# Side-chain edits in a nanobody against a Methylobacterium DUF6197 protein

The target is a DUF6197 family protein from Methylobacterium, possibly a single domain of it. Its site spans helices and neighbouring loops that carry aromatic, aliphatic and charged side chains.

Target sequence: MSDALEQLRASRSLLADPAAWTRETYARDRYGDPVHSAFDEAACWCAYGALERQGASGSSEASEYLRSAALVLFDSWPACVNDDRGHEAVLHMFDRAIELAESQS

Starting nanobody (VHH) sequence: QVQLQESGGGLVQSGGSLRLSCAASRNINSLNIVGWYRQAPGNQRELVASIARIGLAVYVDSVKGRFTISRDIAENTVYLQMNSLNPEDTAVYYCKGVYDRGRNPTEYWGKGTQVTVSS

This is the structural model for those sequences.
Amino acid sequence: MSDALEQLRASRSLLADPAAWTRETYARDRYGDPVHSAFDEAACWCAYGALERQGASGSSEASEYLRSAALVLFDSWPACVNDDRGHEAVLHMFDRAIELAESQS
Amino acid sequence: QVQLQESGGGLVQSGGSLRLSCAASRNINSLNIVGWYRQAPGNQRELVASIARIGLAVYVDSVKGRFTISRDIAENTVYLQMNSLNPEDTAVYYCKGVYDRGRNPTEYWGKGTQVTVSS
Repeated sequence: MSDALEQLRASRSLLADPAAWTRETYARDRYGDPVHSAFDEAACWCAYGALERQGASGSSEASEYLRSAALVLFDSWPACVNDDRGHEAVLHMFDRAIELAESQS
Repeated sequence: QVQLQESGGGLVQSGGSLRLSCAASRNINSLNIVGWYRQAPGNQRELVASIARIGLAVYVDSVKGRFTISRDIAENTVYLQMNSLNPEDTAVYYCKGVYDRGRNPTEYWGKGTQVTVSS
């Protein structure tokens, strides 16, 4: 199993609860203030923030799968899907990214 | 800034083939995704196919099996091979490149190339 697939699956699992998801910044603490996505204080994440917490940078293979998913599903980018389409769309985007990554392994 | 230039459009009979090229002015491997879009008169521009920096190609259902997207990194060019063309494929075809390192993606668009499929 590739690092990308593991990172996508872990991010999907992290975001399963709507309370763990947020808009407009990579991560927030329990008070709603922006924090670094990898900090122990982080309590919710956007799509890219979840990947970053799993060790997947913006240049990572995992991020490229997520971009392809956003394009195919929504003709959009992950940040725009996250902020404009909301949590259910983000989960759909991750599920498609996982499918794409599985087809390559 | 990246400049994209499409070529290879033209008039072709139904059932025919064309290959479109999208030449980039700079290293095409710096773009996260390069995609082909098309716009027929009276319609919105729609995705046809894309290729990611990691080599992953994806297609919309209407062209799957007939169109193939590929790239040549050394030539800074992305291709769209279009086979089994039919009149419904008639459109202006655009190349788009996306540079996305997080929250502020940048899109680069070509000027388009006309593809006309006669019956």

All structures and binding effects here come from computation, and none has been tested experimentally. Residues are numbered sequentially along each chain, not by an antibody scheme. Edits always refer to the binder, and each design is made from and compared with the baseline, the best design so far.

## 1. R53E+R103F

In CDR2, R53 forms a salt bridge with target E64 and a hydrogen bond to the backbone of target S59. In CDR3, R103 rests against target E24 and Y26 and pairs with target D83.

Predicted binding after R53E+R103F is much weaker, and the baseline stays. No reliable pose emerges. Both salt bridges become impossible and E53 may repel target E64, but the two effects cannot be separated.

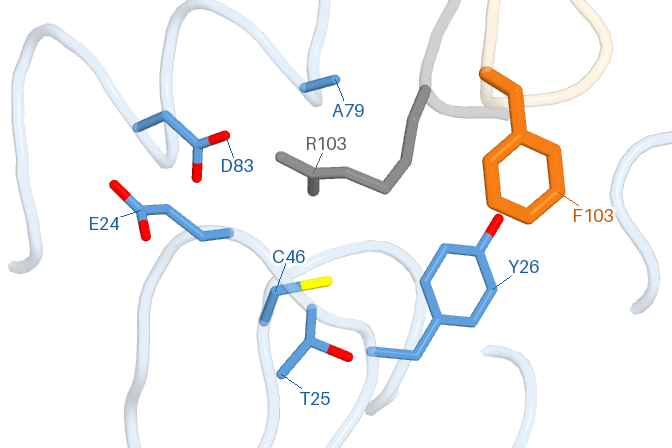
R103F beside target E24, Y26 and D83, with the old side chain gray, the new one orange and target residues blue. These views use one predicted model apiece and draw its polar contacts as dashes; the text goes by what most predictions agree on, which may be fewer bonds.

## 2. N32T

N32, in CDR1, hydrogen-bonds to target E64 and lies against target R67.

Taken on its own, N32T is predicted to disfavor binding and is dropped. The binder's placement is uncertain. The shorter, branched threonine may not reach target E64 as the amide does.

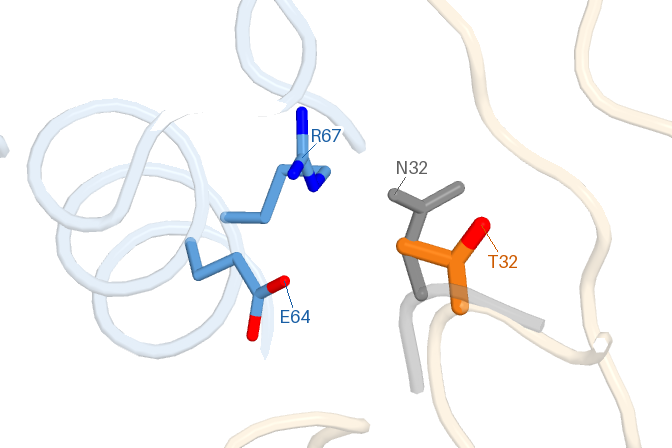
N32T with target E64 and R67.

## 3. L56Y

L56, in CDR2, sits against the target's helical residues Y65, L100 and Q104.

Incorporating L56Y is expected to reduce affinity sharply, so leucine stays. No dependable complex is obtained. A rigid ring with a polar tip probably fits this largely nonpolar patch poorly.

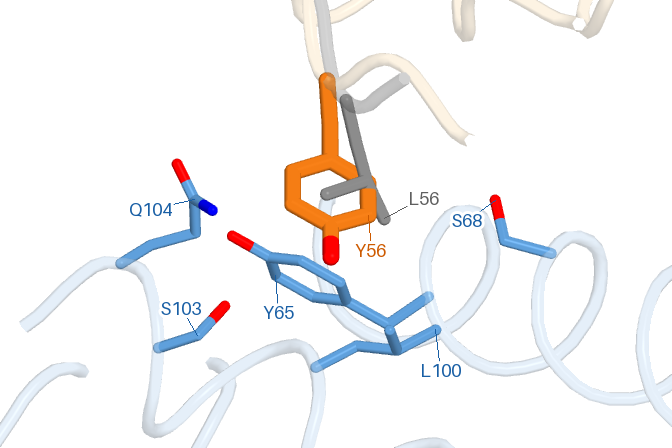
L56Y with target Y65, L100 and Q104.

## 4. R101H

R101, in CDR3, has no persistent contact with the target.

Under the R101H variant, the modelled interaction is essentially unaffected, and the baseline is kept. Histidine makes no lasting contact either, which suggests that this side chain contributes little to the interface.

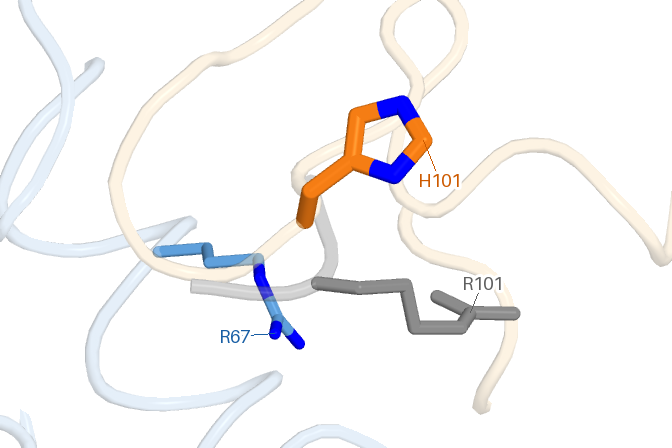
R101H with target R67.

## 5. G102S

G102, in CDR3, only grazes target Y26, Y48 and A79.

The G102S variant is a weaker predicted binder than the baseline and is discarded. Its pose is unresolved. A side chain may crowd the target's tyrosines, or the loop may need a backbone shape that glycine adopts more easily.

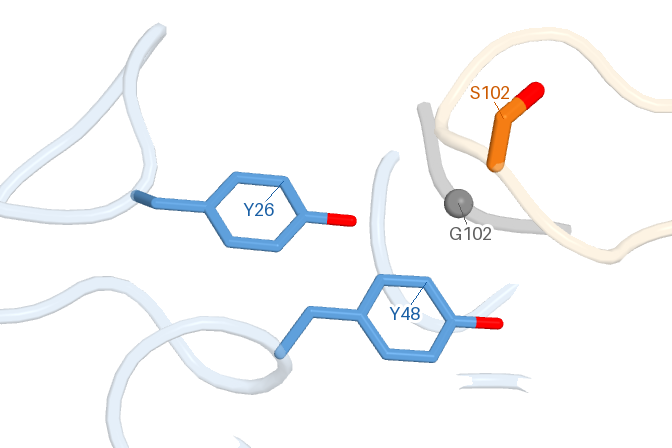
G102S with target Y26 and Y48.

## 6. E107G

E107, in CDR3, lies against target W77.

With E107G engineered in, the target is predicted to find the binder a looser partner, and the edit is dropped. The model settles on no clear pose. Glycine leaves no side chain to meet the indole ring and may also loosen the loop.

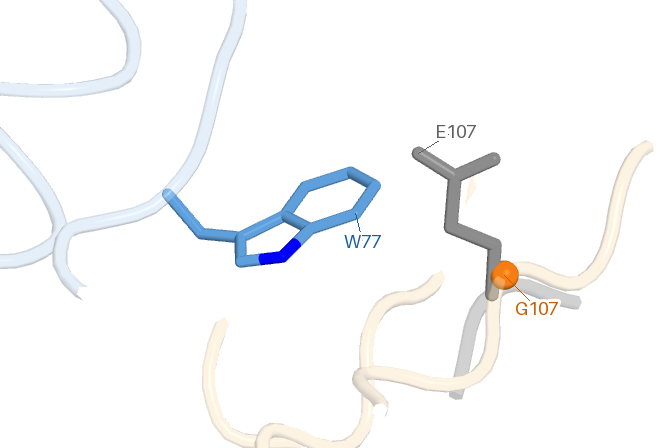
E107G with target W77.

## 7. E107D

This edit keeps the charge of E107 but shortens the side chain that meets target W77.

Computed binding after E107D is weaker, so glutamate stays. The pose is again uncertain. Together with E107G, this suggests that charge alone is insufficient and that glutamate's reach matters.

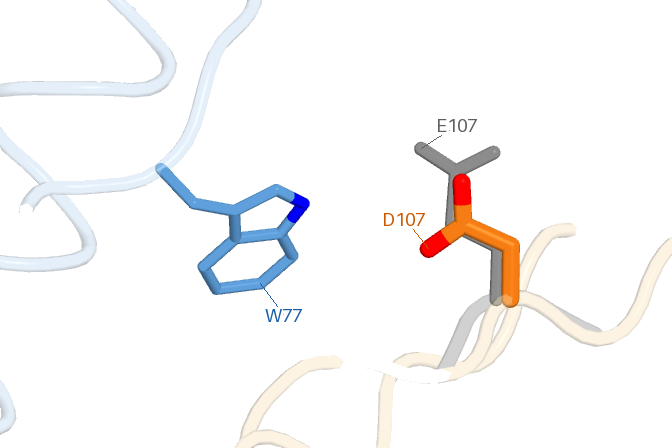
E107D with target W77.

## 8. D100V+G102W

Binder D100, in CDR3, lies against target Y48 and R67, hydrogen-bonding to the first and forming a salt bridge with the second. G102 lightly touches target Y26, Y48 and A79.

Together, D100V+G102W appears in the model to strongly disfavor binding and is rejected. No trustworthy pose results. Valine cannot make aspartate's polar bonds, and tryptophan adds bulk where even serine is disfavored, so either could be responsible.

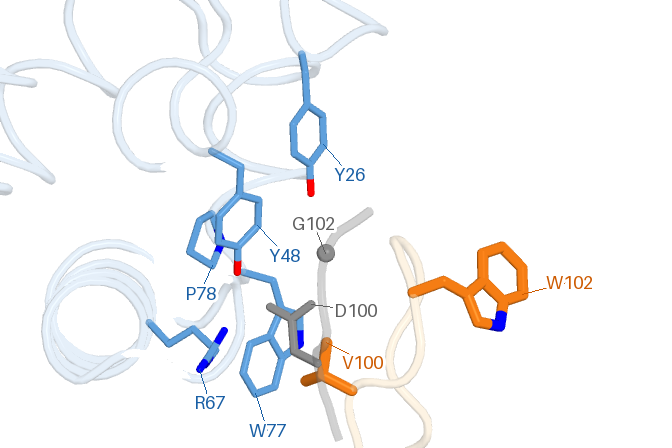
D100V+G102W with target Y26, Y48, R67 and W77.

## 9. G102D+R103S

G102 skims target Y26, Y48 and A79, while R103 contacts target E24, Y26 and D83.

Incorporating G102D+R103S is predicted to reduce affinity, and the baseline stands. The binder cannot be placed reliably. Losing the glycine, losing the long side chain at 103 and adding negative charge near an acidic patch could all contribute.

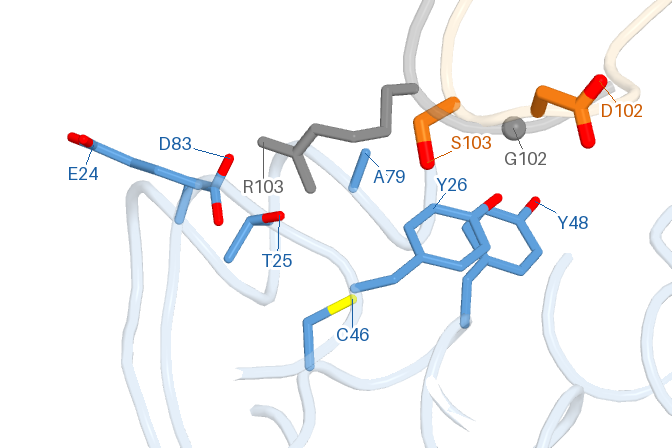
G102D+R103S with target E24, Y26, Y48 and D83.

## 10. I54A

I54, in CDR2, covers target E61, E64 and Y65 along a helix.

Under the I54A variant, interaction is predicted to be disfavored, so isoleucine is retained. No firm pose is found. A methyl group probably covers too little of the tyrosine ring and the nonpolar stems of the glutamates.

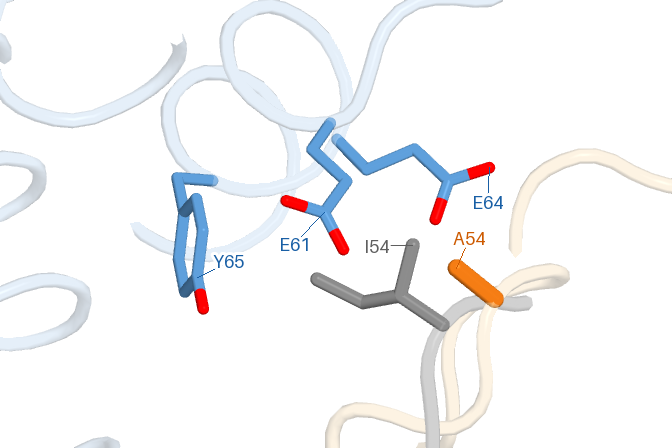
I54A with target E61, E64 and Y65.

## 11. R53Y+L56M

R53 bonds to target S59 and E64, and L56 nestles against target Y65, L100 and Q104.

The R53Y+L56M variant is a far weaker binder than the baseline in the predictions and is set aside. Its binding mode is unclear. Tyrosine cannot form the salt bridge and methionine lacks leucine's branched shape, though neither is tested alone.

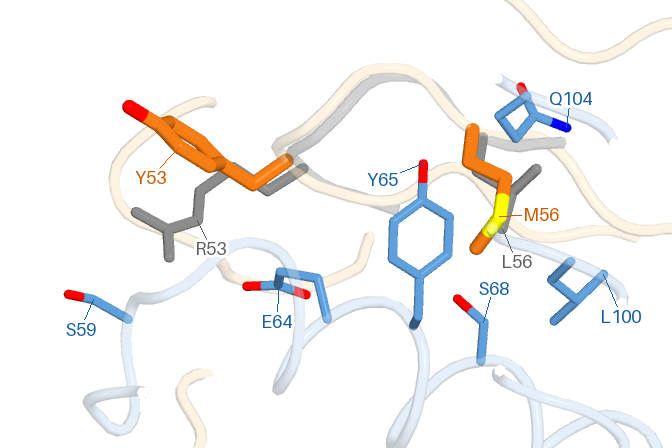
R53Y+L56M with target S59, E64, Y65 and L100.

## 12. P105S

P105, in CDR3, rests on target W77.

If P105S is introduced, the target is expected to find the binder a looser partner, and the baseline is unchanged. The pose is not dependable. Small, polar serine probably offers the indole too little hydrophobic surface.

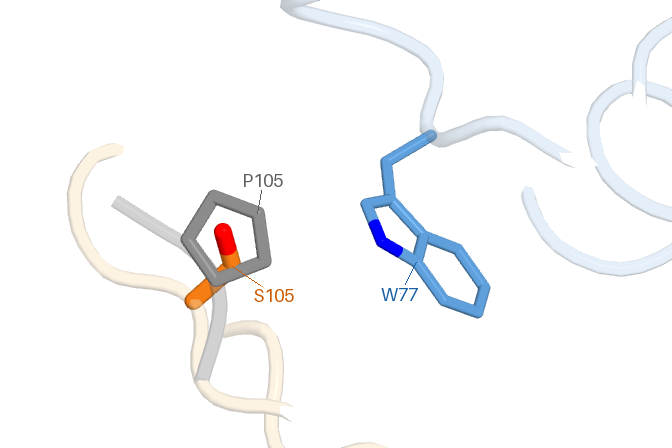
P105S with target W77.

## 13. P105I

Here a branched hydrocarbon side chain replaces the proline ring that meets target W77.

Predicted binding after P105I is much stronger, and this design becomes the baseline. I105 also rests on target W77, while contacts fade between binder V58 and target V72 and between binder E107 and target W77. Isoleucine plausibly covers the indole better than proline or serine, though the contacts alone do not explain so large a gain.

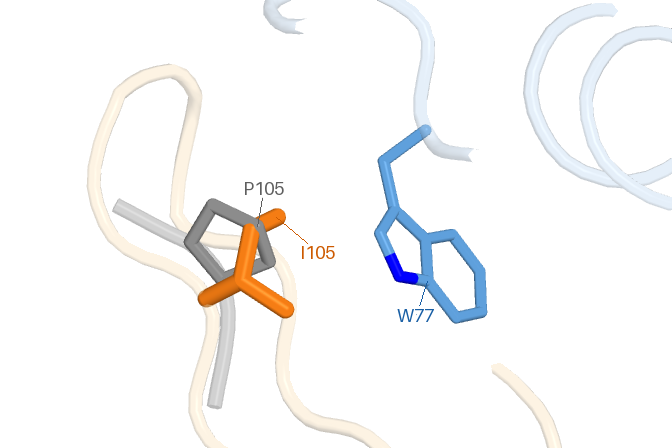
P105I with target W77.

## 14. L56F+V58S

L56 contacts target Y65, L100 and Q104. V58, also in CDR2, now only brushes target S68 and L100.

Taken together, L56F+V58S is computed to disfavor binding strongly and is not kept. F56 meets target S68, L100 and Q104 but no longer Y65, and binder S58 hardly touches target V72. Binder D100 loses a backbone hydrogen bond to target R67. As with L56Y, a ring may fit poorly at 56, although V58S could share the cost.

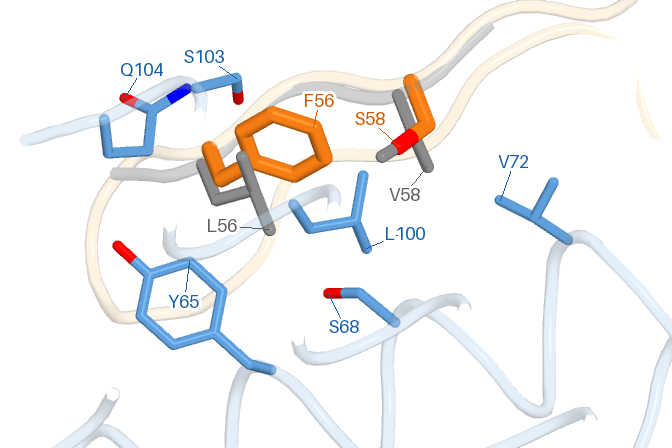
L56F+V58S with target Y65, S68, V72, L100 and Q104.

## 15. V98A

V98, in CDR3, is another residue lying against target W77.

Incorporating V98A is predicted to boost affinity, and the edit joins P105I in the baseline. A98 still touches target W77, which binder D100 now reaches too. However, D100 loses its salt bridge and backbone hydrogen bond to target R67, and binder N32 loses its bond to target E64. The smaller side chain may let the loop settle around the tryptophan, outweighing those losses.

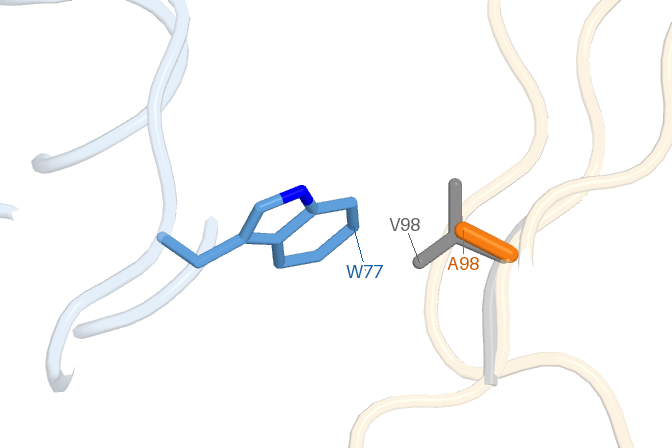
V98A with target W77.

## 16. S50G+R103Y

S50, in CDR2, makes marginal contact with target L71. R103 lies on target E24 and Y26 and forms a salt bridge with target D83.

Under the S50G+R103Y variant, the modelled interaction is favored, and both edits enter the baseline. G50 remains marginal, while Y103 spreads over target E24, T25, Y26, A79 and D83 and hydrogen-bonds to D83. The hydrogen bond from binder N32 to target E64 and the salt bridge from binder D100 to target R67 return, although binder I33 leaves R67.

Tyrosine combines a broad ring with a hydrogen-bond donor, which neither phenylalanine nor serine does. That may explain the gain, but a contribution from S50G cannot be excluded.

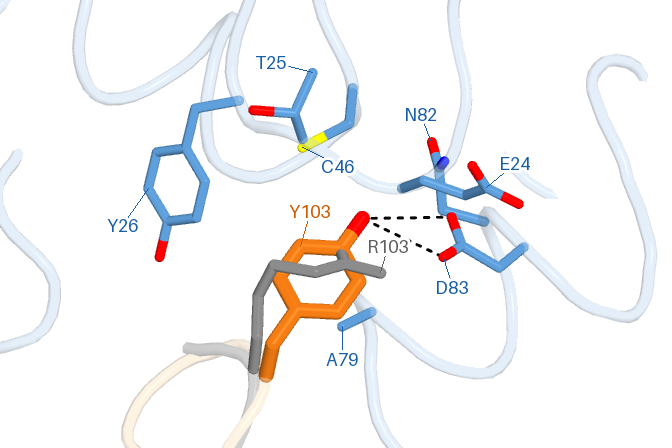
R103Y with target E24, T25, Y26, A79 and D83.

## 17. K96F+I105L

K96, at the base of CDR3, scarcely reaches target W77, while I105 rests against it.

The K96F+I105L variant is predicted to bind more weakly than the baseline and is dropped. F96 contacts target L71 and W77, L105 stays on W77, and binder I33 regains target R67. These added contacts do not explain the decline. Crowding by the ring or the loss of isoleucine's shape may be involved.

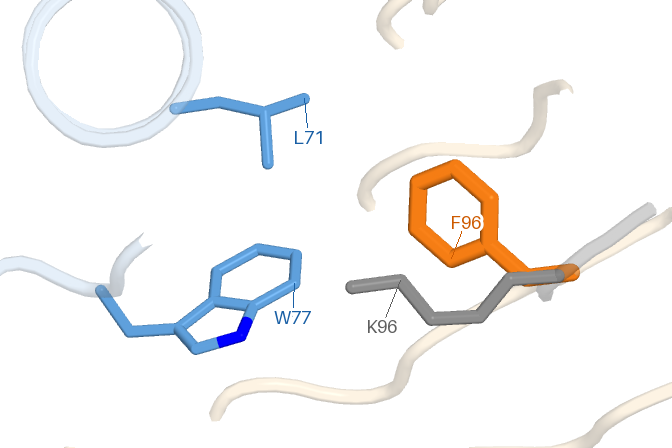
K96F with target L71 and W77.

## 18. V58L

In the current baseline, V58 contacts target V72 and L100.

With V58L engineered in, the target is expected to find the binder a practically unchanged partner, so valine stays. L58 keeps both contacts and adds target S68. The position seems to accept a slightly larger aliphatic group without benefiting from it.

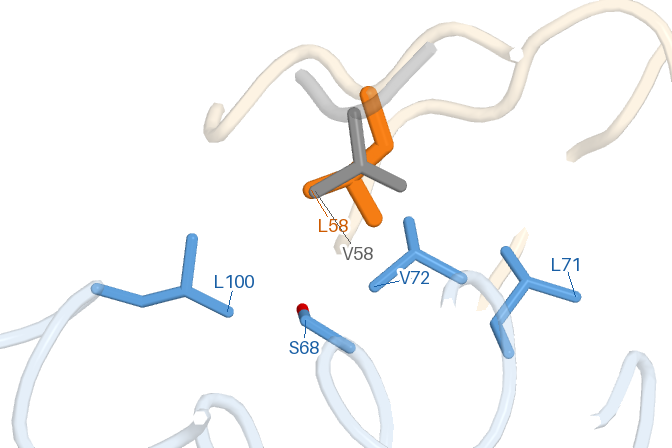
V58L with target S68, V72 and L100.

## The final design

The best design is design 16, which carries S50G+V98A+R103Y+P105I. It is predicted to bind far more strongly than the starting nanobody, and its interface is modelled with confidence.

Final sequence: QVQLQESGGGLVQSGGSLRLSCAASRNINSLNIVGWYRQAPGNQRELVAGIARIGLAVYVDSVKGRFTISRDIAENTVYLQMNSLNPEDTAVYYCKGAYDRGYNITEYWGKGTQVTVSS

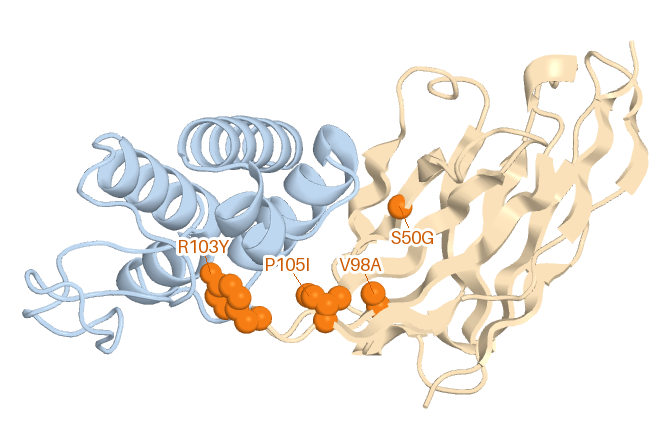
The final complex, with the target pale blue, the binder pale orange and side chains that differ from the start as orange spheres.

## What the target wants

The predictions favor a well-fitted CDR3 around target W77: isoleucine at 105, the largest single gain, and a small alanine at 98. Glutamate at 107, which hydrogen-bonds to W77 in the final model, fares better than glycine or aspartate. The loop also does best with glycine at 102 and with D100 bonded to target Y48 and R67. Tyrosine at 103 appears to suit the patch around target Y26 and D83, though it is only tested alongside S50G.

On the helices, the models favor N32 and R53 as polar partners for target E64, and branched aliphatic residues at 54 and 56 against target Y65. Binder Y37 bonds to target D75, and binder I33 and L47 cover target L71, but these positions are never varied. Position 58 tolerates valine or leucine, and 101 arginine or histidine.

The predictions argue against rings at 56, side chains at 102, serine at 105, threonine at 32 and shortening 54 or 107. Removing the charges at 53 or 100 also looks costly, although that evidence comes only from paired edits. Added contacts do not by themselves improve predicted binding, and fit appears to matter more than bulk.